A binder for this site on coiled-coil domain-containing protein 25 had to reconcile several kinds of chemistry. The surface combined strands bearing aromatic rings, a helix with both charged and aliphatic side chains, and loops rich in polar groups. Covering nonpolar atoms is generally favorable, but polar atoms covered along with them need partners to replace the water they lose.

The target sequence was: MVFYFTSNVVPSVYTIYMGKDKYENEDLIKYGWPEDIWFHVDKLSSAHVYLRLHKGQTVDDVPKEVLIDCAHLVKANSIQGCKMNNVNVVYTPWTNLKKTADMDVGQIGFHRQKDVFPFQR

The starting binder, a nanobody, was: EVQLVESGGGVVQPGRSLRLSCAASGFTFSDSIMHWVRQAPGKGLEWIGNILRKTIRAYNPSLKSLVTISRDDSTNTLYLQMNSLRAEDTAIYYCAKSYGGYIGVISIGALDYWGKGTLVTVSS

This is the structural model for those sequences.
Amino acid sequence: MVFYFTSNVVPSVYTIYMGKDKYENEDLIKYGWPEDIWFHVDKLSSAHVYLRLHKGQTVDDVPKEVLIDCAHLVKANSIQGCKMNNVNVVYTPWTNLKKTADMDVGQIGFHRQKDVFPFQR
Amino acid sequence: EVQLVESGGGVVQPGRSLRLSCAASGFTFSDSIMHWVRQAPGKGLEWIGNILRKTIRAYNPSLKSLVTISRDDSTNTLYLQMNSLRAEDTAIYYCAKSYGGYIGVISIGALDYWGKGTLVTVSS
């Protein structure tokens, strides 16, 4: 079952969700929404965290404080990452996620690497 | 050493409100996802919700309208506000600290550290 969070760090509340395990993460990759932004700890195992944008927003419209909340959530859901002082978090639109039949559970690629944005926390 | 100590329990009449506290020490509280869990007499554990930072919350859908979780990082204290209490809310209430992995999933096995609990009795 997908787990839902809210962030009220800005007045217009955002919905955030993530899968409970790597198998539910596979379903979220397949059935995401065009307005979802995917967050993950770079180069480490972590939860897949999705931010649901407000209608009409793009990734560039996300308030910095909301990005910070999402980065903290995904860092907290990384066994190795949560123990580090600083981790790299990456984020990209769900539409940029690439999952092919030859990839294993937990593997993911990107259609355009330039649309994968770094965020350090 | 991680310590979590709940307080604020007691006997309360149906329809009233109650705020529970959890004093935390032995870890970096401000970086941690904190949880509330309860256990009614003779029942299993029921996850109530969690909070990360002051702003990110998730709740058990069946309890969402009845509870609010908050925290004060300057005093390392987690709070559970419960409103419109019912006899079925009688339970031992625990605060708990999560670890990485399945955080955000309702899985009691993912909670590493637990307080001893505080008893709330909702009775006429």
């Amino acid at each position: 079952m997908v787990f839902y969070f809210t962030s009220n760090v800005v007045p217009s509340v955002y919905t955030i969700y993530m899968g409970k395990d790597k198998y539910e993460n596979e379903d979220l990759i397949k059935y995401g929404w065009p307005e979802d932004i995917w967050f993950h700890v770079d180069k480490l195992s972590s939860a897949h965290v999705y931010l649901r944008l407000h209608k009409g927003q793009t990734v560039d419209d996300v308030p910095k404080e909301v990005l910070i909340d999402c980065a903290h959530l995904v860092k907290a859901n990384s066994i190795q990452g949560c123990k580090m002082n600083n981790v790299n978090v990456v984020y990209t639109p769900w539409t940029n996620l690439k999952k092919t039949a030859d990839m294993d559970v937990g593997q993911i690629g990107f259609h355009r690497q330039k649309d994968v944005f770094p965020f350090q926390r | 050493e991680v310590q979590l100590v709940e307080s604020g329990g007691g006997v309360v009449q149906p329809g009233r409100s109650l705020r529970l506290s959890c004093a935390a020490s032995g870890f970096t509280f401000s970086d941690s996802i904190m949880h509330w869990v309860r256990q009614a007499p003779g029942k299993g554990l029921e996850w109530i919700g969690n909070i990360l930072r002051k702003t990110i919350r998730a709740y058990n859908p069946s309890l969402k309208s009845l509870v609010t979780i908050s925290r004060d990082d300057s005093t390392n204290t987690l709070y559970l506000q419960m409103n419109s209490l019912r006899a079925e809310d009688t339970a031992i209430y625990y605060c708990a600290k999560s670890y990485g992995g399945y955080i955000g999933v309702i899985s009691i096995g993912a909670l590493d550290y637990w307080g001893k609990g505080t008893l709330v009795t909702v009775s006429s």

All structures and effects on binding described here were computed, and none was measured. Residues are numbered sequentially along each chain, without an antibody numbering scheme. Each variant was made from, and compared with, the best design so far, called the parent sequence.

In the starting model, the nanobody's CDR2 loop ran alongside the target's Phe5 to Val9 and reached the helix bearing Asp69, His72 and Leu73. CDR1 met that helix at Ala76, while CDR3 lay against the target's Phe3, Asp21 and Lys83.

The first variant carried R53Y in CDR2, where Arg53 had formed a salt bridge with the target's Asp69 and both hydrogen-bonded to and rested against His72. The substitution was predicted to be severely damaging. No reliable binding pose emerged, plausibly because a neutral ring could not replace arginine as the partner of a carboxylate.

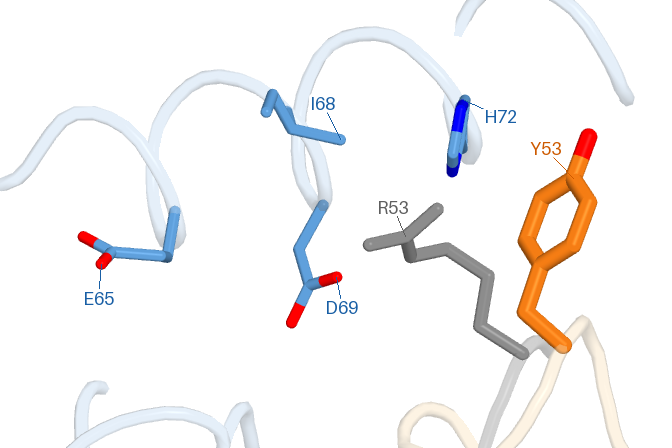
R53Y is shown near target Asp69 and His72, with the old side chain gray, the new one orange and target residues blue. Each close-up shows one of several predicted models, with close polar atoms joined by dashes; only those that persist from model to model count as bonds in the text.

R57W/A58Y enlarged adjacent CDR2 residues. Arg57 had shared a backbone hydrogen bond with the target's Thr6, and Ala58 had lain against its Phe5. This pair was expected to reduce affinity greatly. The binder could not be placed with confidence; one or both rings may have hindered the close approach that backbone pairing requires.

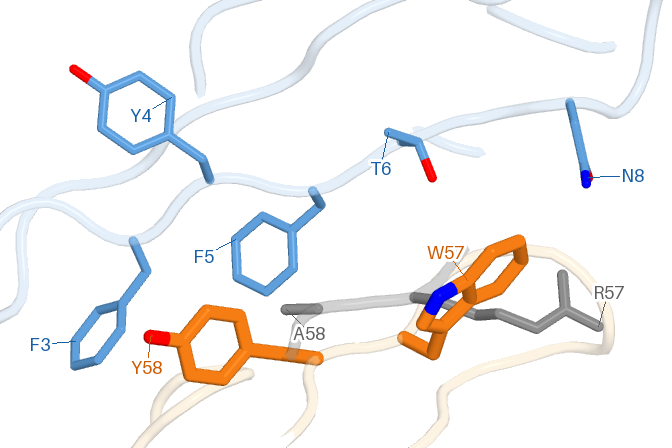
R57W/A58Y is shown beside target Phe3, Phe5 and Thr6.

Leu52 of CDR2, which nestled against the target's His72 and Leu73, was changed by L52Q. The variant was far inferior by the score, and its pose was uncertain. A likely reason was the cost of burying a polar amide where a hydrocarbon had covered the helix.

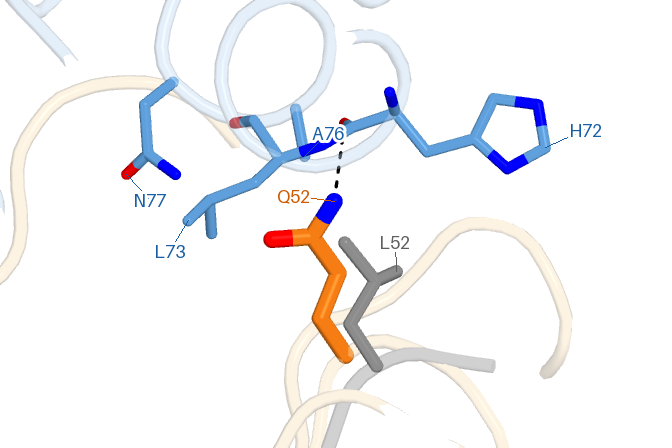
L52Q is shown with target His72, Leu73 and Ala76.

N50Y/G100I altered CDR2's Asn50, which grazed the target's Phe5, and CDR3's Gly100, which grazed its Ala76 and Cys82. Together the substitutions were predicted to diminish binding sharply. No dependable complex was obtained. Light contact need not mean spare room, although neither substitution could be blamed individually.

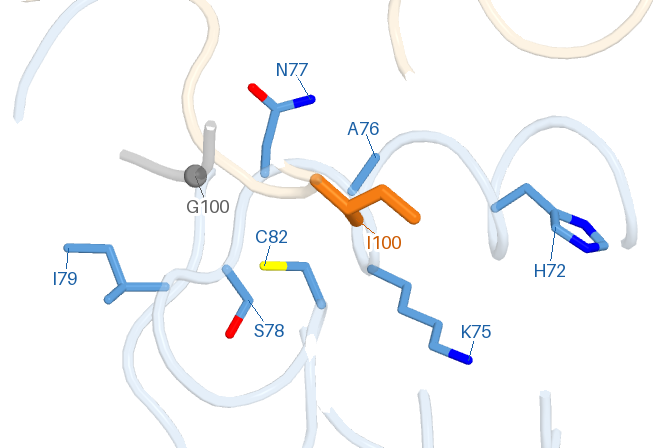
G100I is overlaid on the earlier design's pose, near target Ala76 and Cys82.

G101M/G104M replaced two CDR3 glycines. Gly101 had skimmed the target's loop from Asn77 to Ile79, and Gly104 its Phe3, Phe5, Met18 and Asn77. The change was predicted to be highly damaging and left the pose unresolved. Crowding or the loss of glycine's backbone freedom could have been responsible.

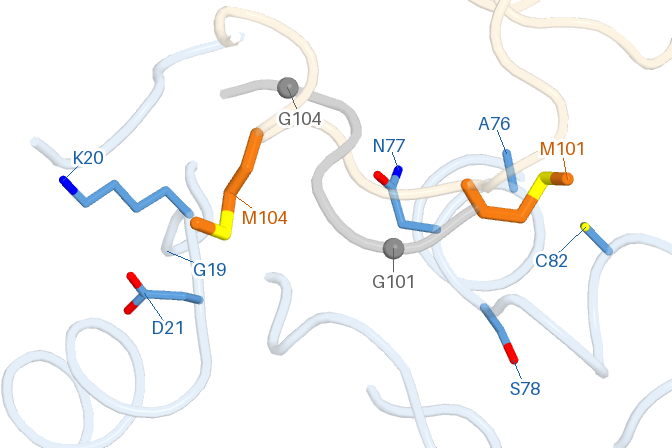
G101M/G104M is overlaid on the earlier design's pose, near target Lys20, Asp21, Asn77 and Ser78.

In I103M, the CDR3 residue replaced had only brushed the target's Ala76 and Asn77. This substitution was predicted to boost binding, and the variant became the parent sequence. Met103 settled against the target's Lys20, Ala47 and Asn77. Its longer, unbranched side chain probably reached loop surfaces that the stiffer isoleucine could not.

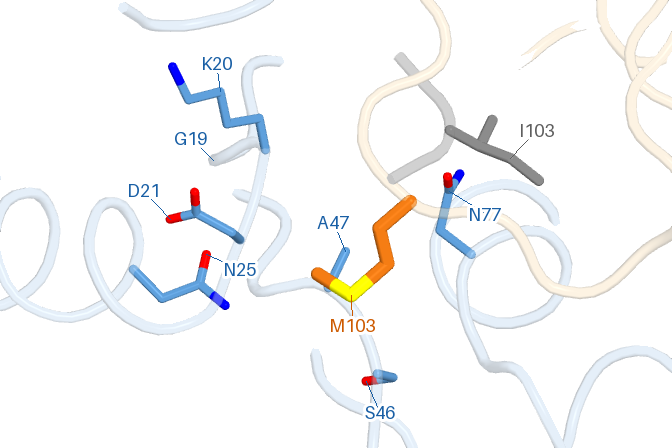
I103M is shown among target Lys20, Ala47 and Asn77.

R53G removed the binder side chain that engaged the target's Asp69 and His72. It was expected to reduce affinity greatly, and no trustworthy pose remained. Since tyrosine had also fared badly, the position seemed to need arginine's charge and hydrogen bonding more than any particular size.

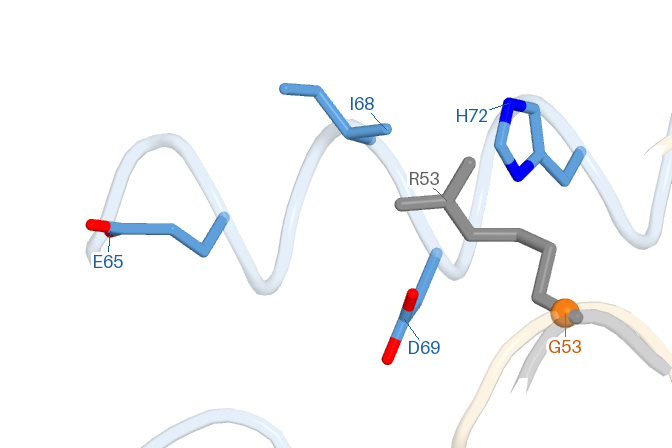
R53G is shown near target Glu65, Asp69 and His72.

R53G/V105G combined that same truncation with the loss of CDR3's Val105, which had rested on the target's Phe5 and Met18. The variant was inferior by the score. Gly53 scarcely reached the target's His72, Gly105 just met its Phe3, and the binder's Met103 left target Ala47. The missing salt bridge probably accounted for the deficit, though the milder penalty than with R53G alone suggested some compensation from V105G.

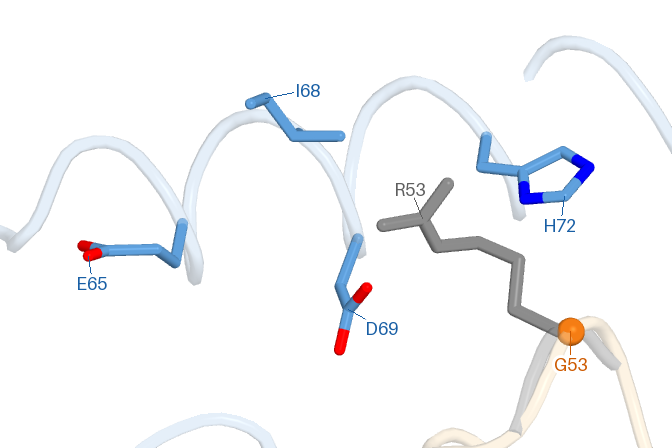
The R53G substitution of this pair is shown with target Asp69 and His72.

T55S/G100F changed both CDR2 and CDR3. Thr55 had paired its backbone with the target's Asn8, lain against Asn8 and Val9, and hydrogen-bonded to Asp69; Gly100 had grazed target Cys82. The combination was predicted to diminish binding. Ser55 kept the hydrogen bonds but lost the packing against Asn8, Phe100 leaned on Cys82, and the binder's Met103 lost target Ala47. The new aromatic contact apparently did not repay the losses.

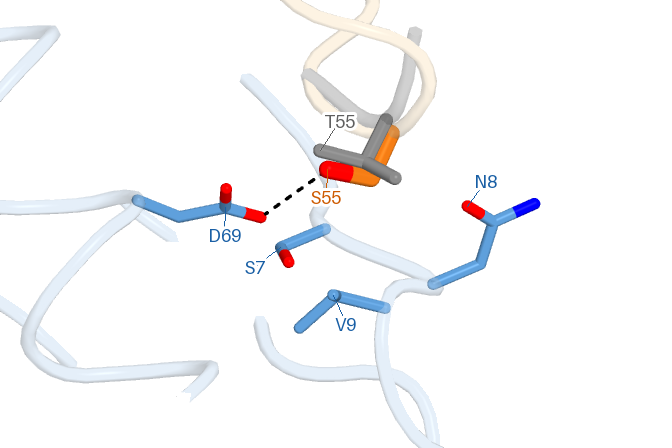
T55S is shown with target Asn8, Val9 and Asp69.

N50V exchanged the CDR2 amide at the edge of the target's Phe5 for a small hydrocarbon. It was predicted to be advantageous and joined I103M in the parent sequence. Val50 still touched Phe5 only lightly, while the target's Ala76 gained a backbone hydrogen bond with binder Gly101 and lost its packing with binder Ile33. The local contact did not explain the gain, though valine may have been cheaper to shield from water.

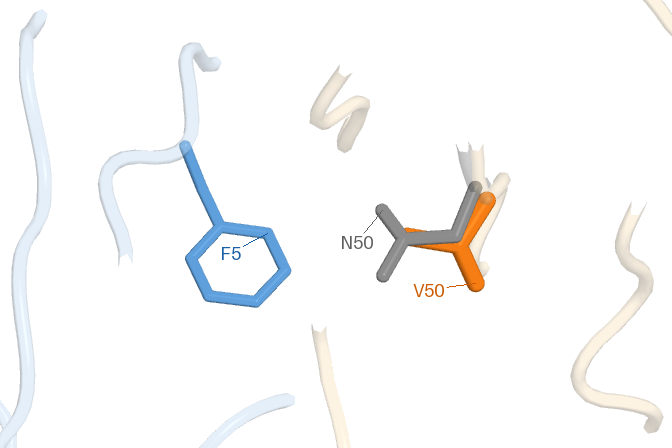
N50V is shown beside target Phe5.

R53G was then made in this new background, where Arg53 still held the target's Asp69 and His72. By the score, the variant was far inferior. Gly53 had no persistent contact, and the binder's Thr55 lost its backbone bond to target Asn8, suggesting that the arginine also helped to position its CDR2 neighbors.

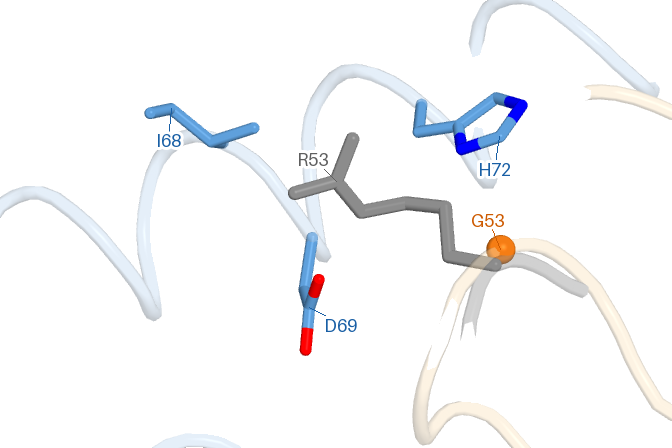
R53G is shown with target Ile68, Asp69 and His72.

T55N/R57T altered the binder residues whose backbones paired with the target's Asn8 and Thr6; Thr55 had also bonded to target Asp69. The pair was predicted to diminish binding severely. Backbone pairing survived, but Asn55 lacked the bond to Asp69, and the binder's Leu52 came away from target His72. Holding the strand therefore seemed insufficient when the grip on the helix loosened.

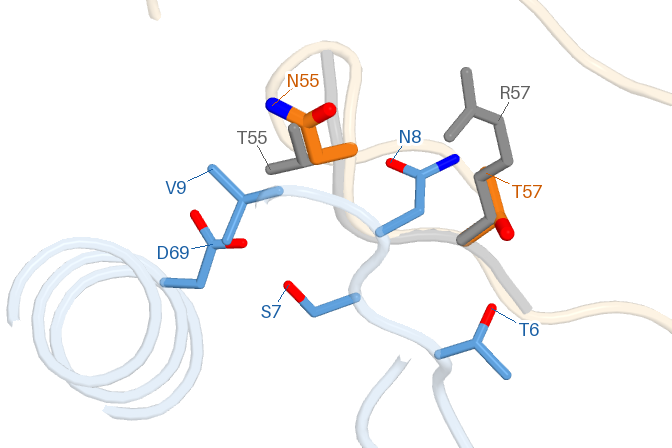
T55N/R57T is shown with target Thr6, Asn8, Val9 and Asp69.

I33M/V105G replaced CDR1's Ile33, by now only brushing the target's Ala76, and CDR3's Val105, which no longer had a stable contact. The variant was expected to enhance affinity, and both substitutions were carried forward. Met33 spanned the target's Phe5, Leu73 and Ala76, and Gly105 lightly met its Asn77. The binder's Val50 closed onto Phe5, although its Gly101 lost the backbone bond to Ala76. Fuller nonpolar packing between strand and helix was a plausible cause, but the glycine may also have contributed.

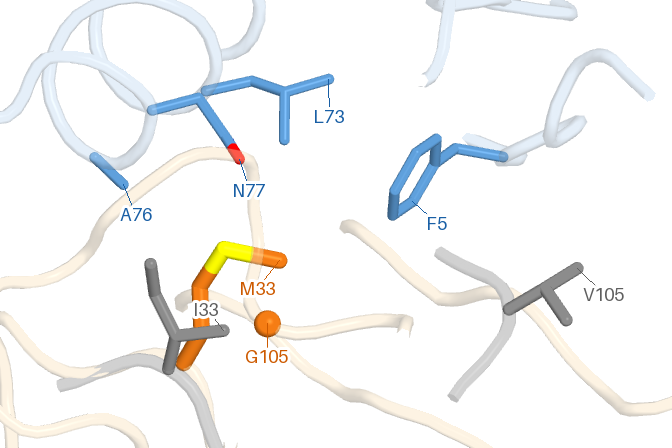
I33M/V105G is shown near target Phe5, Leu73, Ala76 and Asn77, with the old binder overlaid on the new pose.

In CDR3, Y102Q/G104L replaced a tyrosine resting on the target's Ile79 and a glycine grazing its Asn77. The pair was predicted to be tolerated, without clear gain, so the parent sequence stayed. Gln102 only skimmed Asn77 and Ile79, whereas Leu104 lay against target Asp21. The lost and gained packing may have cancelled.

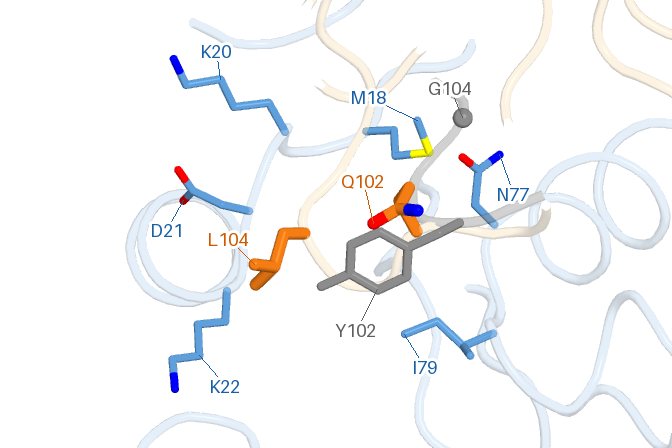
Y102Q/G104L is shown with target Asp21, Asn77 and Ile79.

G104N placed an amide at the same lightly engaged glycine near the target's Asn77. Predicted binding was essentially unchanged, and the substitution was not kept. Asn104 found no lasting partner, and the binder's Ile106 lost its packing against target Phe5, a contact that appeared dispensable here.

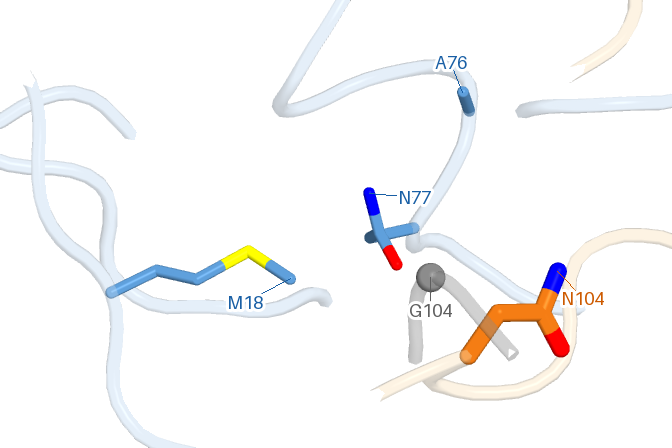
G104N is shown near target Met18, Ala76 and Asn77.

V50W/A58L enlarged two CDR2 residues that both sat against the target's Phe5. This was predicted to be very damaging. Both new residues touched Phe5, and Leu58 also reached target Phe3. The binder's Asp31 gained target His72, while Arg53 added a salt bridge to target Glu65 and contact with Ile68. However, the binder's Met33 lost Phe5 and Ala76, and its Thr55 lost the backbone bond to Asn8. The added bulk probably shifted the binder into a poorer fit despite the new contacts.

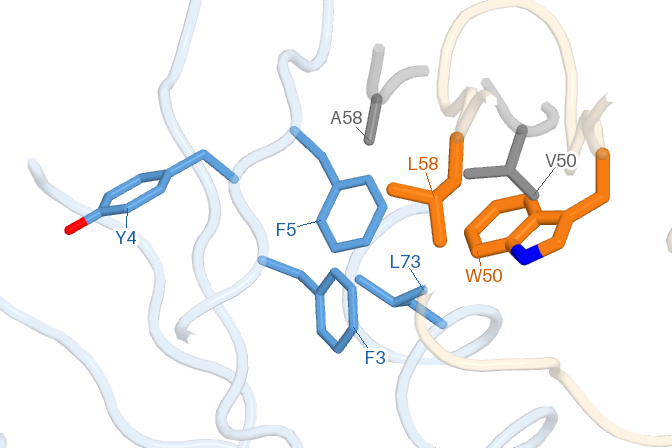
V50W/A58L is shown with target Phe3, Phe5 and Leu73.

Y102S removed the CDR3 ring that lay on the target's Ile79. The variant was about level by the score and was not adopted. Ser102 made only glancing contacts with target Ala76, Asn77 and Ile79, implying that the ring had contributed little overall.

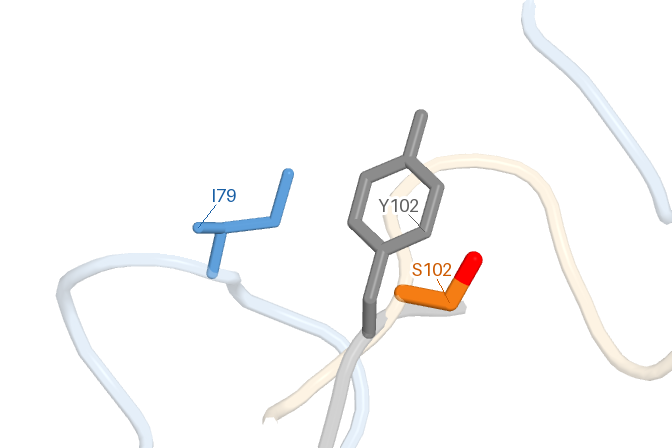
Y102S is shown beside target Ile79.

The best design overall carried I33M/N50V/I103M/V105G. It was far superior to the starting nanobody by the score, and its interface was modelled with confidence.

Its sequence was: EVQLVESGGGVVQPGRSLRLSCAASGFTFSDSMMHWVRQAPGKGLEWIGVILRKTIRAYNPSLKSLVTISRDDSTNTLYLQMNSLRAEDTAIYYCAKSYGGYMGGISIGALDYWGKGTLVTVSS

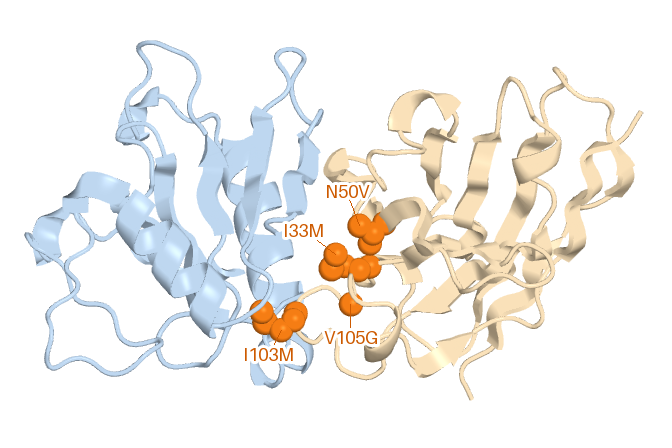
The final complex is shown with the target pale blue, the binder pale orange and side chains that differ from the start as orange spheres.

The predictions favored a binder anchored through CDR2. Arg53 supplied a positive, hydrogen-bonding partner for the target's Asp69 and His72, and Leu52 gave nonpolar cover to His72 and Leu73. The binder's Thr55 offered a hydroxyl to Asp69, and its backbone and that of Arg57 paired with target Asn8 and Thr6. Around the target's Phe5, the preferred arrangement was aliphatic: compact Val50 and Ala58, together with Ile56 and the flexible Met33, which arrived alongside Gly105. The binder's Trp47 and Ile106 covered target Phe3, although neither was varied.

In CDR3, the predictions favored methionine at 103, reaching the target's Lys20, and were indifferent to several changes at 102 and 104. They disfavored replacing Arg53, making position 52 polar, and the paired substitutions that altered Thr55, put bulky residues at 50 or 58, or exchanged both Gly101 and Gly104 for methionine.